Edits to a helical minibinder against a bacterial YdhG-like protein

A tryptophan in a loop, with its broad, flat indole ring, is the most distinctive residue of the site studied here on a bacterial YdhG-like domain-containing protein. All structures and binding outcomes below come from computer prediction, not from experiment.

Target sequence: MQKTPPAANPDAYVEGLCGWQQEFVIALRRAARSIPAEEVVKWGHLVYLSNGPAFLIRAEAHRVLFGFWRGQRLLDIEPRLKPGGKYEMATLELLEGMSVSAATARKLVKQAVELNETVGDPTRIAPRPKRAKKAAKKTPPRVSKKTIRKRR

Starting binder, 72 residues: MLSEEELREVREMFERELKKALKSGKKEDLQYAIFMLEQIAGMGGDPRVEKILEELKEKYAKQIEEVLRRNQ

A model of the two together, with the target as the first chain:
């Protein structure tokens, strides 16, 4: 199935897909391109960066994943997101025949980017005891205004 | 719900990315790659993917230890 080398860029990644998976990826990518995030191919799929990773779009043979590094905070927008168990990641698993409206996809990606802007880079937040987390240490992300994105 | 072929593709992709980070020789690059692969392995809810990453970390344990002990 995926015997070719990894795609060199996002357009190549999408062009290498077909069928209902490609249709999902195109639609989700349209929403992703409506917000100011860097789009790259990493780890075999599309990753969107804004002060760290915010969300990803990954096509597989039997599903498309729309994953959010802080997806557990997005459940009001999309209740089908499945939490990952660590950190705040949650993922929407899209099977053939399912749908996600363009409006919902845009709300998800916009909020994911805003969370990275306001909370900080999810890859730089270390687990803390709950008491210390409530203490004054919460504040200085390395760039407090750097626009500031879920795991299982 | 990953098929056997999909699991094989994930292993190949994870191994490729881990080897790139090891070739870099930089501690920060390796730490970042392992962090990202751990997050990706937790995605989608299939524990076999997490096990694949554990197996790869074991396969390359000596190289990982060597890079992480450097201060470069």
């Amino acid at each position: 199935m995926q015997k070719t080398p990894p795609a060199a860029n996002p357009d190549a990644y999408v062009e290498g897909l077909c069928g209902w998976q490609q249709e999902f990826v195109i639609a989700l990518r349209r929403a992703a391109r409506s917000i100011p995030a860097e789009e790259v191919v990493k780890w075999g799929h599309l990753v969107y960066l804004s002060n760290g990773p915010a969300f990803l779009i990954r096509a597989e043979a039997h599903r498309v994943l729309f994953g959010f590094w802080r997806g557990q905070r997005l459940l009001d927008i999309e209740p089908r997101l499945k939490p990952g168990g660590k950190y705040e990641m949650a993922t929407l698993e899209l099977l053939e025949g399912m749908s996600v409206s363009a409006a919902t996809a845009r709300k998800l990606v916009k909020q994911a980017v805003e969370l990275n802007e306001t909370v900080g880079d999810p890859t730089r937040i270390a687990p803390r005891p709950k008491r210390a987390k409530k203490a004054a240490k919460k504040t200085p992300p390395r760039v407090s205004k750097k626009t500031i994105r879920k795991r299982r | 719900m990953l098929s056997e072929e999909e699991l094989r593709e994930v292993r190949e992709m994870f191994e490729r990315e881990l080897k790139k980070a090891l070739k870099s020789g930089k501690k920060e690059d390796l730490q970042y790659a392992i962090f990202m692969l751990e997050q990706i392995a937790g995605m989608g809810g299939d524990p076999r993917v997490e096990k694949i990453l554990e197996e790869l970390k074991e396969k390359y344990a000596k190289q990982i230890e060597e890079v992480l002990r450097r201060n470069q």

The tryptophan is target W43, and binder residues from two helices gather around it: M13 and E17 from the first, and Y32, M36, L37 and I40 from the second. Farther along the second helix, binder M43 lies against the target's strands. Every edit is made in the binder, and each design is compared with the baseline, the best design up to that point.

The design with E6F and G42E is predicted to bind worse. In the baseline, binder E6 on the first helix hydrogen-bonds to the backbone of target A61, and binder G42 on the second grazes target G84. Phenylalanine cannot make that side-chain bond, and glutamate adds bulk and charge near a loop. Either could matter, but the variant cannot be placed reliably on the target.

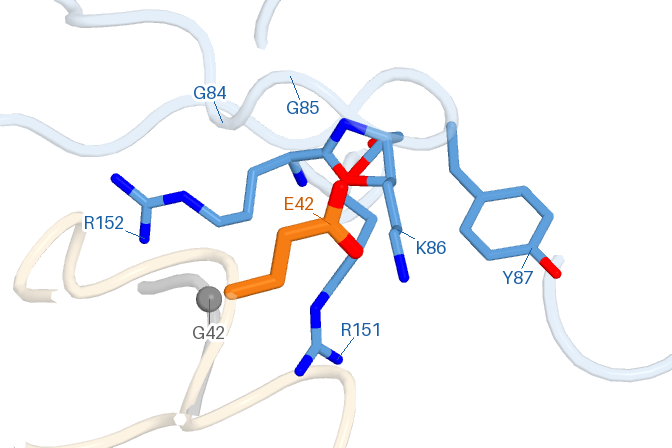
G42E near target G84, G85, K86 and Y87, laid onto the earlier pose, with the old side chain gray, the new one orange and target residues blue. In every panel, a dashed line is a polar contact in that particular model; the text follows the consensus of the predictions, so the two can differ.

Combining F35Y with L37F gives weaker predicted binding. Binder F35 rests against target Y87 and T123, and binder L37 against target W43. The edits add a hydroxyl to one and replace the other with a rigid ring. The resulting pose is uncertain, and their effects cannot be separated.

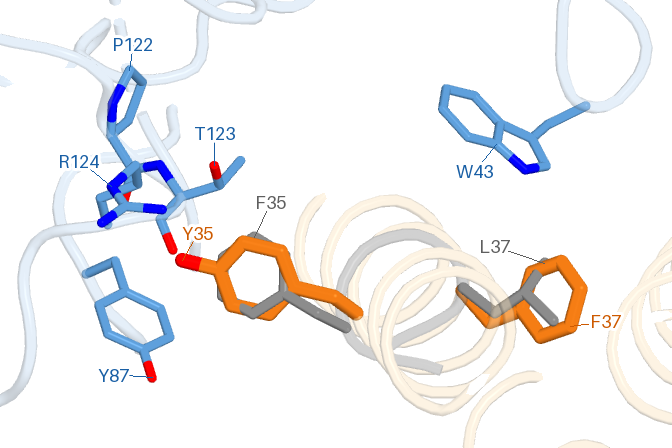
F35Y and L37F, laid onto the earlier pose, with target W43, Y87, P122 and T123.

With M43G, the design is predicted to bind worse. The binder's methionine reaches target L56, R58, L65 and M89, a largely nonpolar patch suited to a long, flexible side chain. Glycine leaves no dependable pose, probably because it uncovers this patch and may also loosen the helix.

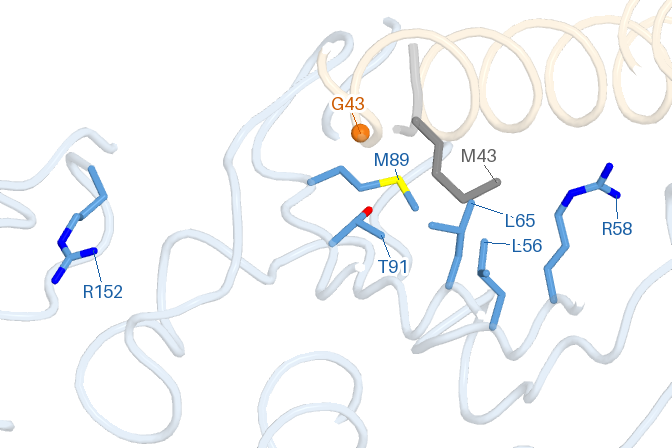
M43G with target L56, R58, L65 and M89.

The design carrying I34L, F35Y and I40L is predicted to bind far better and becomes the baseline. The binder shifts on the target. Its Y35 keeps the phenylalanine's contacts with target Y87 and T123 and adds target W69, while its L40 meets target W43 and H45, as isoleucine did. Position 34 has no consistent target contact before or after. The added aromatic contact may help, but F35Y also appeared in a weaker design, and no single edit can be credited.

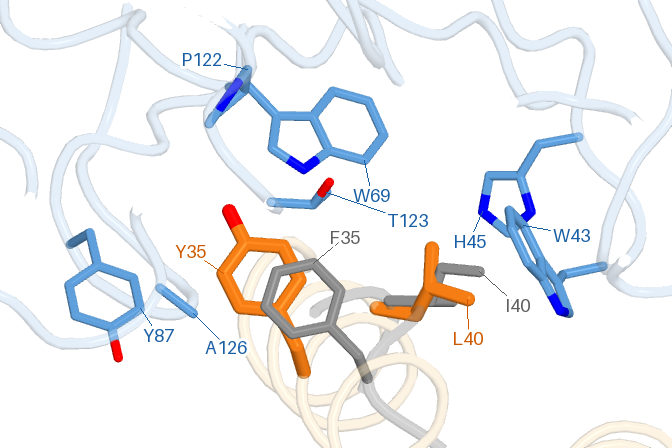
F35Y and I40L with target W43, H45, W69, Y87 and T123.

Predicted binding is much weaker with E17Y. Binder E17 lies against target W43, which a glutamate can do with its methylene groups while its charged end stays in water. Tyrosine might seem a natural partner for tryptophan, yet the binder no longer has a well-defined placement. The ring may be too bulky for this arrangement.

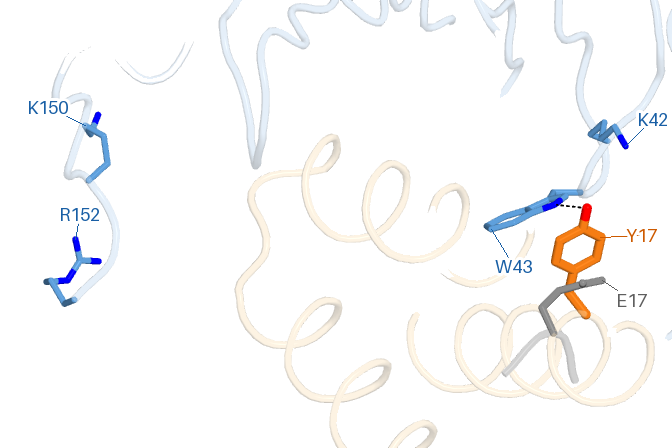
E17Y with target K42 and W43.

M36I makes predicted binding stronger and is carried forward. Binder M36 touches target W43 and W69, whereas isoleucine here touches only W43. The contacts alone do not explain the gain, though a compact, less flexible side chain may fit the indole more closely.

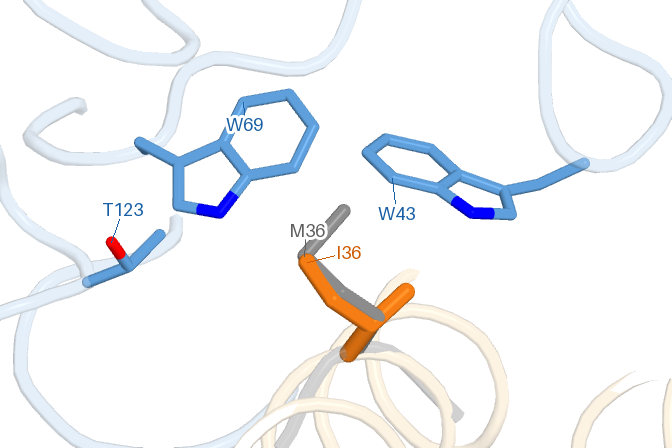
M36I with target W43, W69 and T123.

Together, I36V and L40I are predicted to bind far worse. Binder position 36 still meets target W43, and position 40 goes from touching W43 alone to touching target H45 too. Valine is one carbon shorter than isoleucine, and L40I undoes an earlier edit. Either could loosen the fit, but the contacts show no loss that accounts for the result.

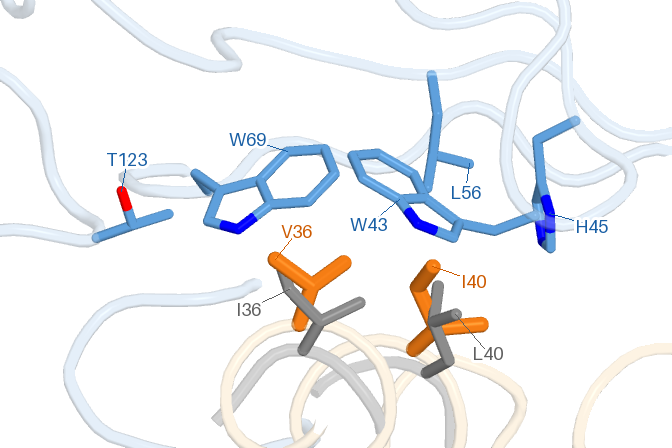
I36V and L40I with target W43, H45, L56 and W69.

The I36L design has much weaker predicted binding. Where binder I36 sits against target W43, the leucine variant yields no trustworthy arrangement. These side chains are equal in size and similarly nonpolar but branch at different carbons, which suggests that shape matters here.

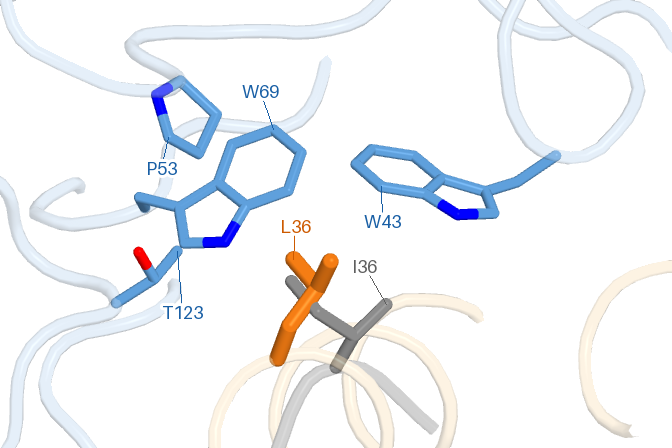
I36L with target W43, P53 and W69.

I36S is also predicted to bind far worse. The binder's serine still touches target W43, as isoleucine does. Being small and polar, it presumably covers much less of the ring, so keeping a contact need not mean keeping its value.

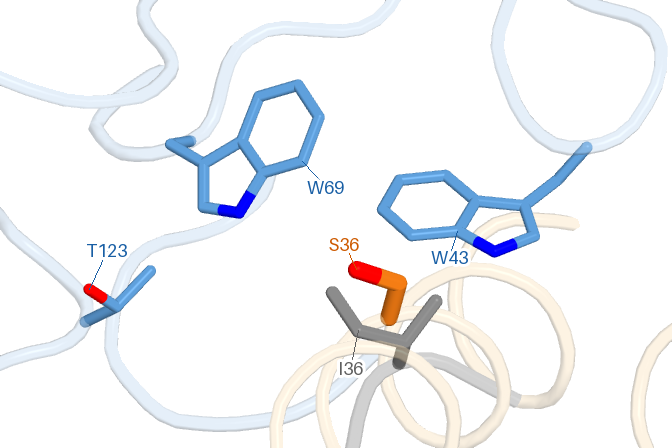
I36S with target W43, W69 and T123.

The design with V10S and Q39N is predicted to bind better, and both edits enter the baseline. Binder V10 on the first helix only brushes target R58, and serine makes no lasting contact. Binder N39, like the glutamine before it, hydrogen-bonds to the backbone of target K86 and lies against K86 and M89. The shorter amide may hold that bond with less freedom of movement, but the contacts neither explain the gain nor assign it to one edit.

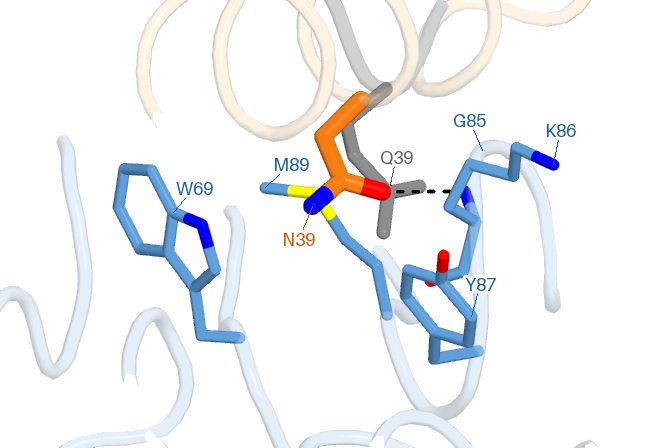
Q39N with target G85, K86, Y87 and M89.

Predicted binding becomes far weaker with I36A. In the current baseline, binder I36 touches both target W43 and W69. Alanine keeps only W43, and the binder shifts, consistent with a methyl group being too small to span the two tryptophans.

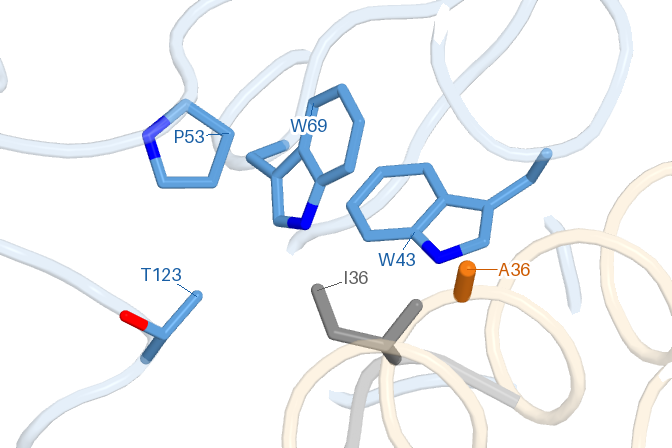
I36A with target W43, P53 and W69.

Pairing E17Y with Y32M gives a design predicted to bind far worse. Binder E17 and Y32 both touch target W43, and Y32 also reaches target T123. Methionine removes a broad ring from that position, and the variant's location on the target is unresolved. Since E17Y was already unfavorable in an earlier baseline, little can be inferred about Y32M itself.

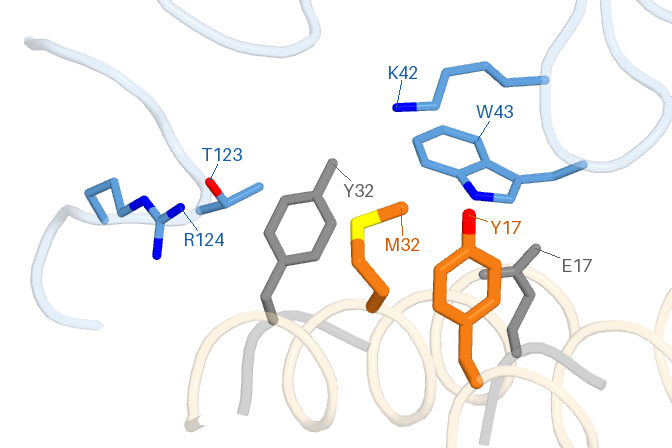
Y32M and E17Y, laid onto the earlier pose, with target K42, W43 and T123.

Restoring methionine through I36M makes predicted binding much weaker. It touches target W43 and W69 just as isoleucine does, but the pose moves, parting binder Y35 from target P122 and binder M43 from target T91. Position 36 therefore seems to influence how the rest of the helix is seated.

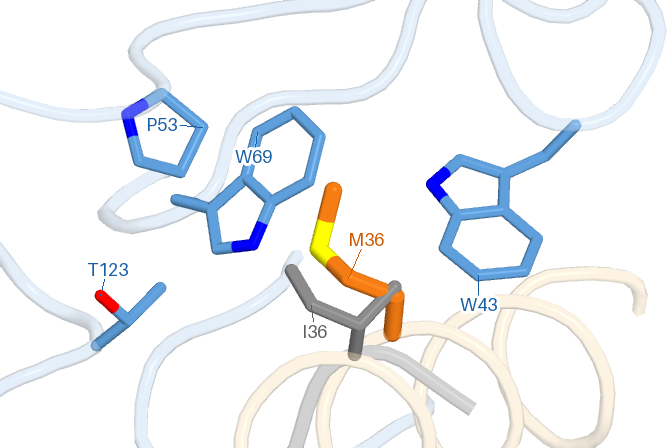
I36M with target W43, P53 and W69.

The design with G42A and M43A is predicted to bind far worse. Binder G42 skims target G84 and G85, while binder M43 covers target L56, L65, M89 and T91. With both alanines, no convincing pose emerges. Losing the methionine's reach is a plausible cause, in line with M43G, although the methyl added at position 42 could also crowd the loop.

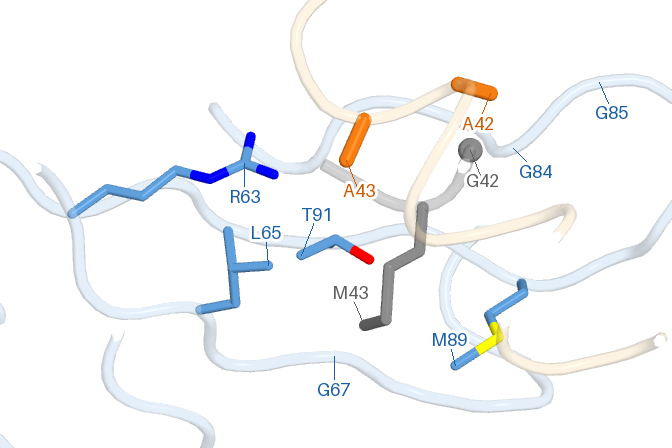
G42A and M43A with target L65, G84, G85, M89 and T91.

E6Y leads to weaker predicted binding. Binder E6 lies against target E60 and hydrogen-bonds to the backbone of target A61. Tyrosine stays against E60 and bonds to it instead. Elsewhere, binder L2 loses target E60 and binder Y35 gains target K86. The new contacts apparently do not make up for those lost, and the backbone bond may be the more useful anchor.

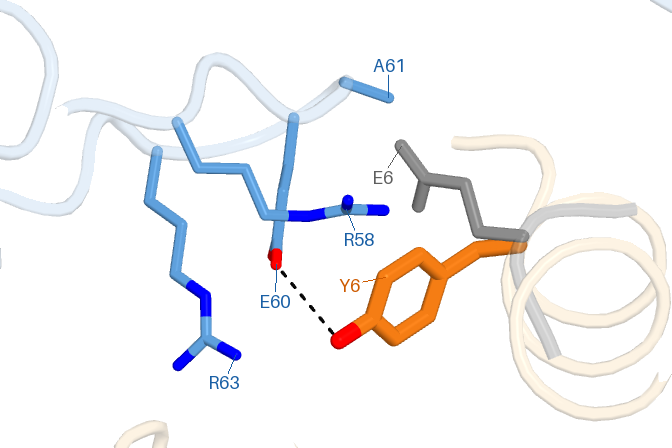
E6Y with target R58, E60, A61 and R63.

With M13F, Y35H and E38Y, the design is predicted to bind far worse. In the baseline, binder M13 touches target W43, and binder E38 forms a salt bridge with target K86. Binder Y35 nestles among target W69, Y87, P122 and T123 and hydrogen-bonds to the P122 backbone. The edits put a stiff ring by W43, shorten the side chain at 35 and remove the charge at 38. Any of these could contribute, and the variant's pose is too uncertain to tell.

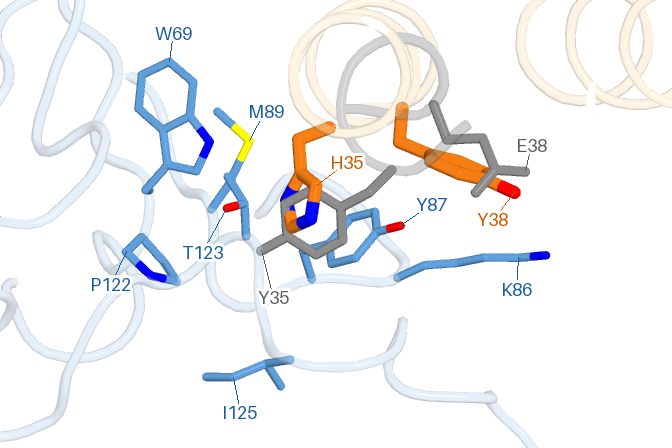
Y35H and E38Y with target W69, K86, Y87, P122 and T123.

Predicted binding is much weaker for L2N, E17W and Y32L together. The binder adopts a different pose, and its position 2 loses contact with target E60. Binder W17 touches target H45 as well as the W43 that glutamate met. Binder L32 keeps W43, gives up target T123 and reaches target K42, V47, P53 and W69. These wider contacts probably reflect the repositioning more than a better fit.

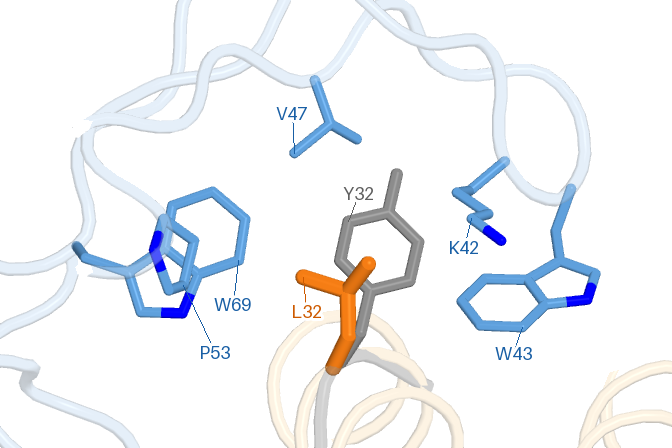
Y32L with target K42, W43, V47, P53 and W69, with the old binder laid onto the new pose.

The best design overall carries V10S, I34L, F35Y, M36I, Q39N and I40L. It is predicted to bind far better than the starting binder, and its interface is modelled with confidence.

Final binder: MLSEEELRESREMFERELKKALKSGKKEDLQYALYILENLAGMGGDPRVEKILEELKEKYAKQIEEVLRRNQ

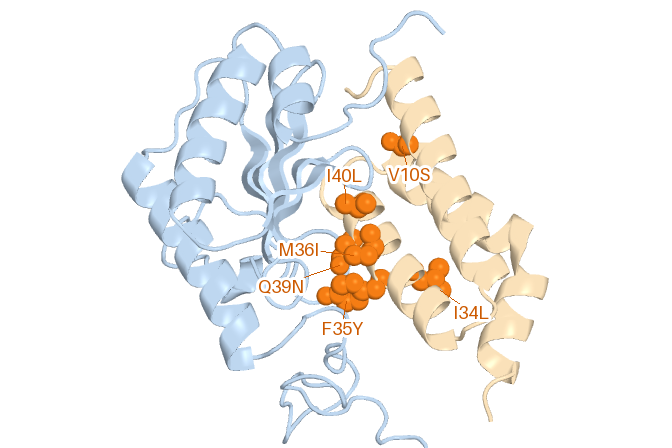
The final complex, with the target pale blue, the binder pale orange and side chains that differ from the start shown as orange spheres.

The predictions favor a binder that surrounds target W43 with closely fitting side chains, here M13, E17, Y32, I36 and L40. The clearest preference is for isoleucine at binder position 36, against target W43 and W69. Leucine, methionine, serine and alanine are each predicted to bind worse there. Binder position 43 favors a long nonpolar side chain over target L56, L65, M89 and T91. Tyrosine at 35 suits the surface formed by target W69, Y87 and P122, although it and L40 were introduced only alongside other edits.

Polar contacts border this core in the favored design. Binder E6, N39 and Y35 hydrogen-bond to the backbones of target A61, K86 and P122, respectively, and the backbone of binder G44 bonds to target R63. Binder E9 and E38 form salt bridges with target K3 and K86. The predictions favor keeping this arrangement, and avoiding aromatic rings at binder positions 6 and 17, very small side chains at 36 and 43, and the replacement of I36 by a residue that merely resembles it.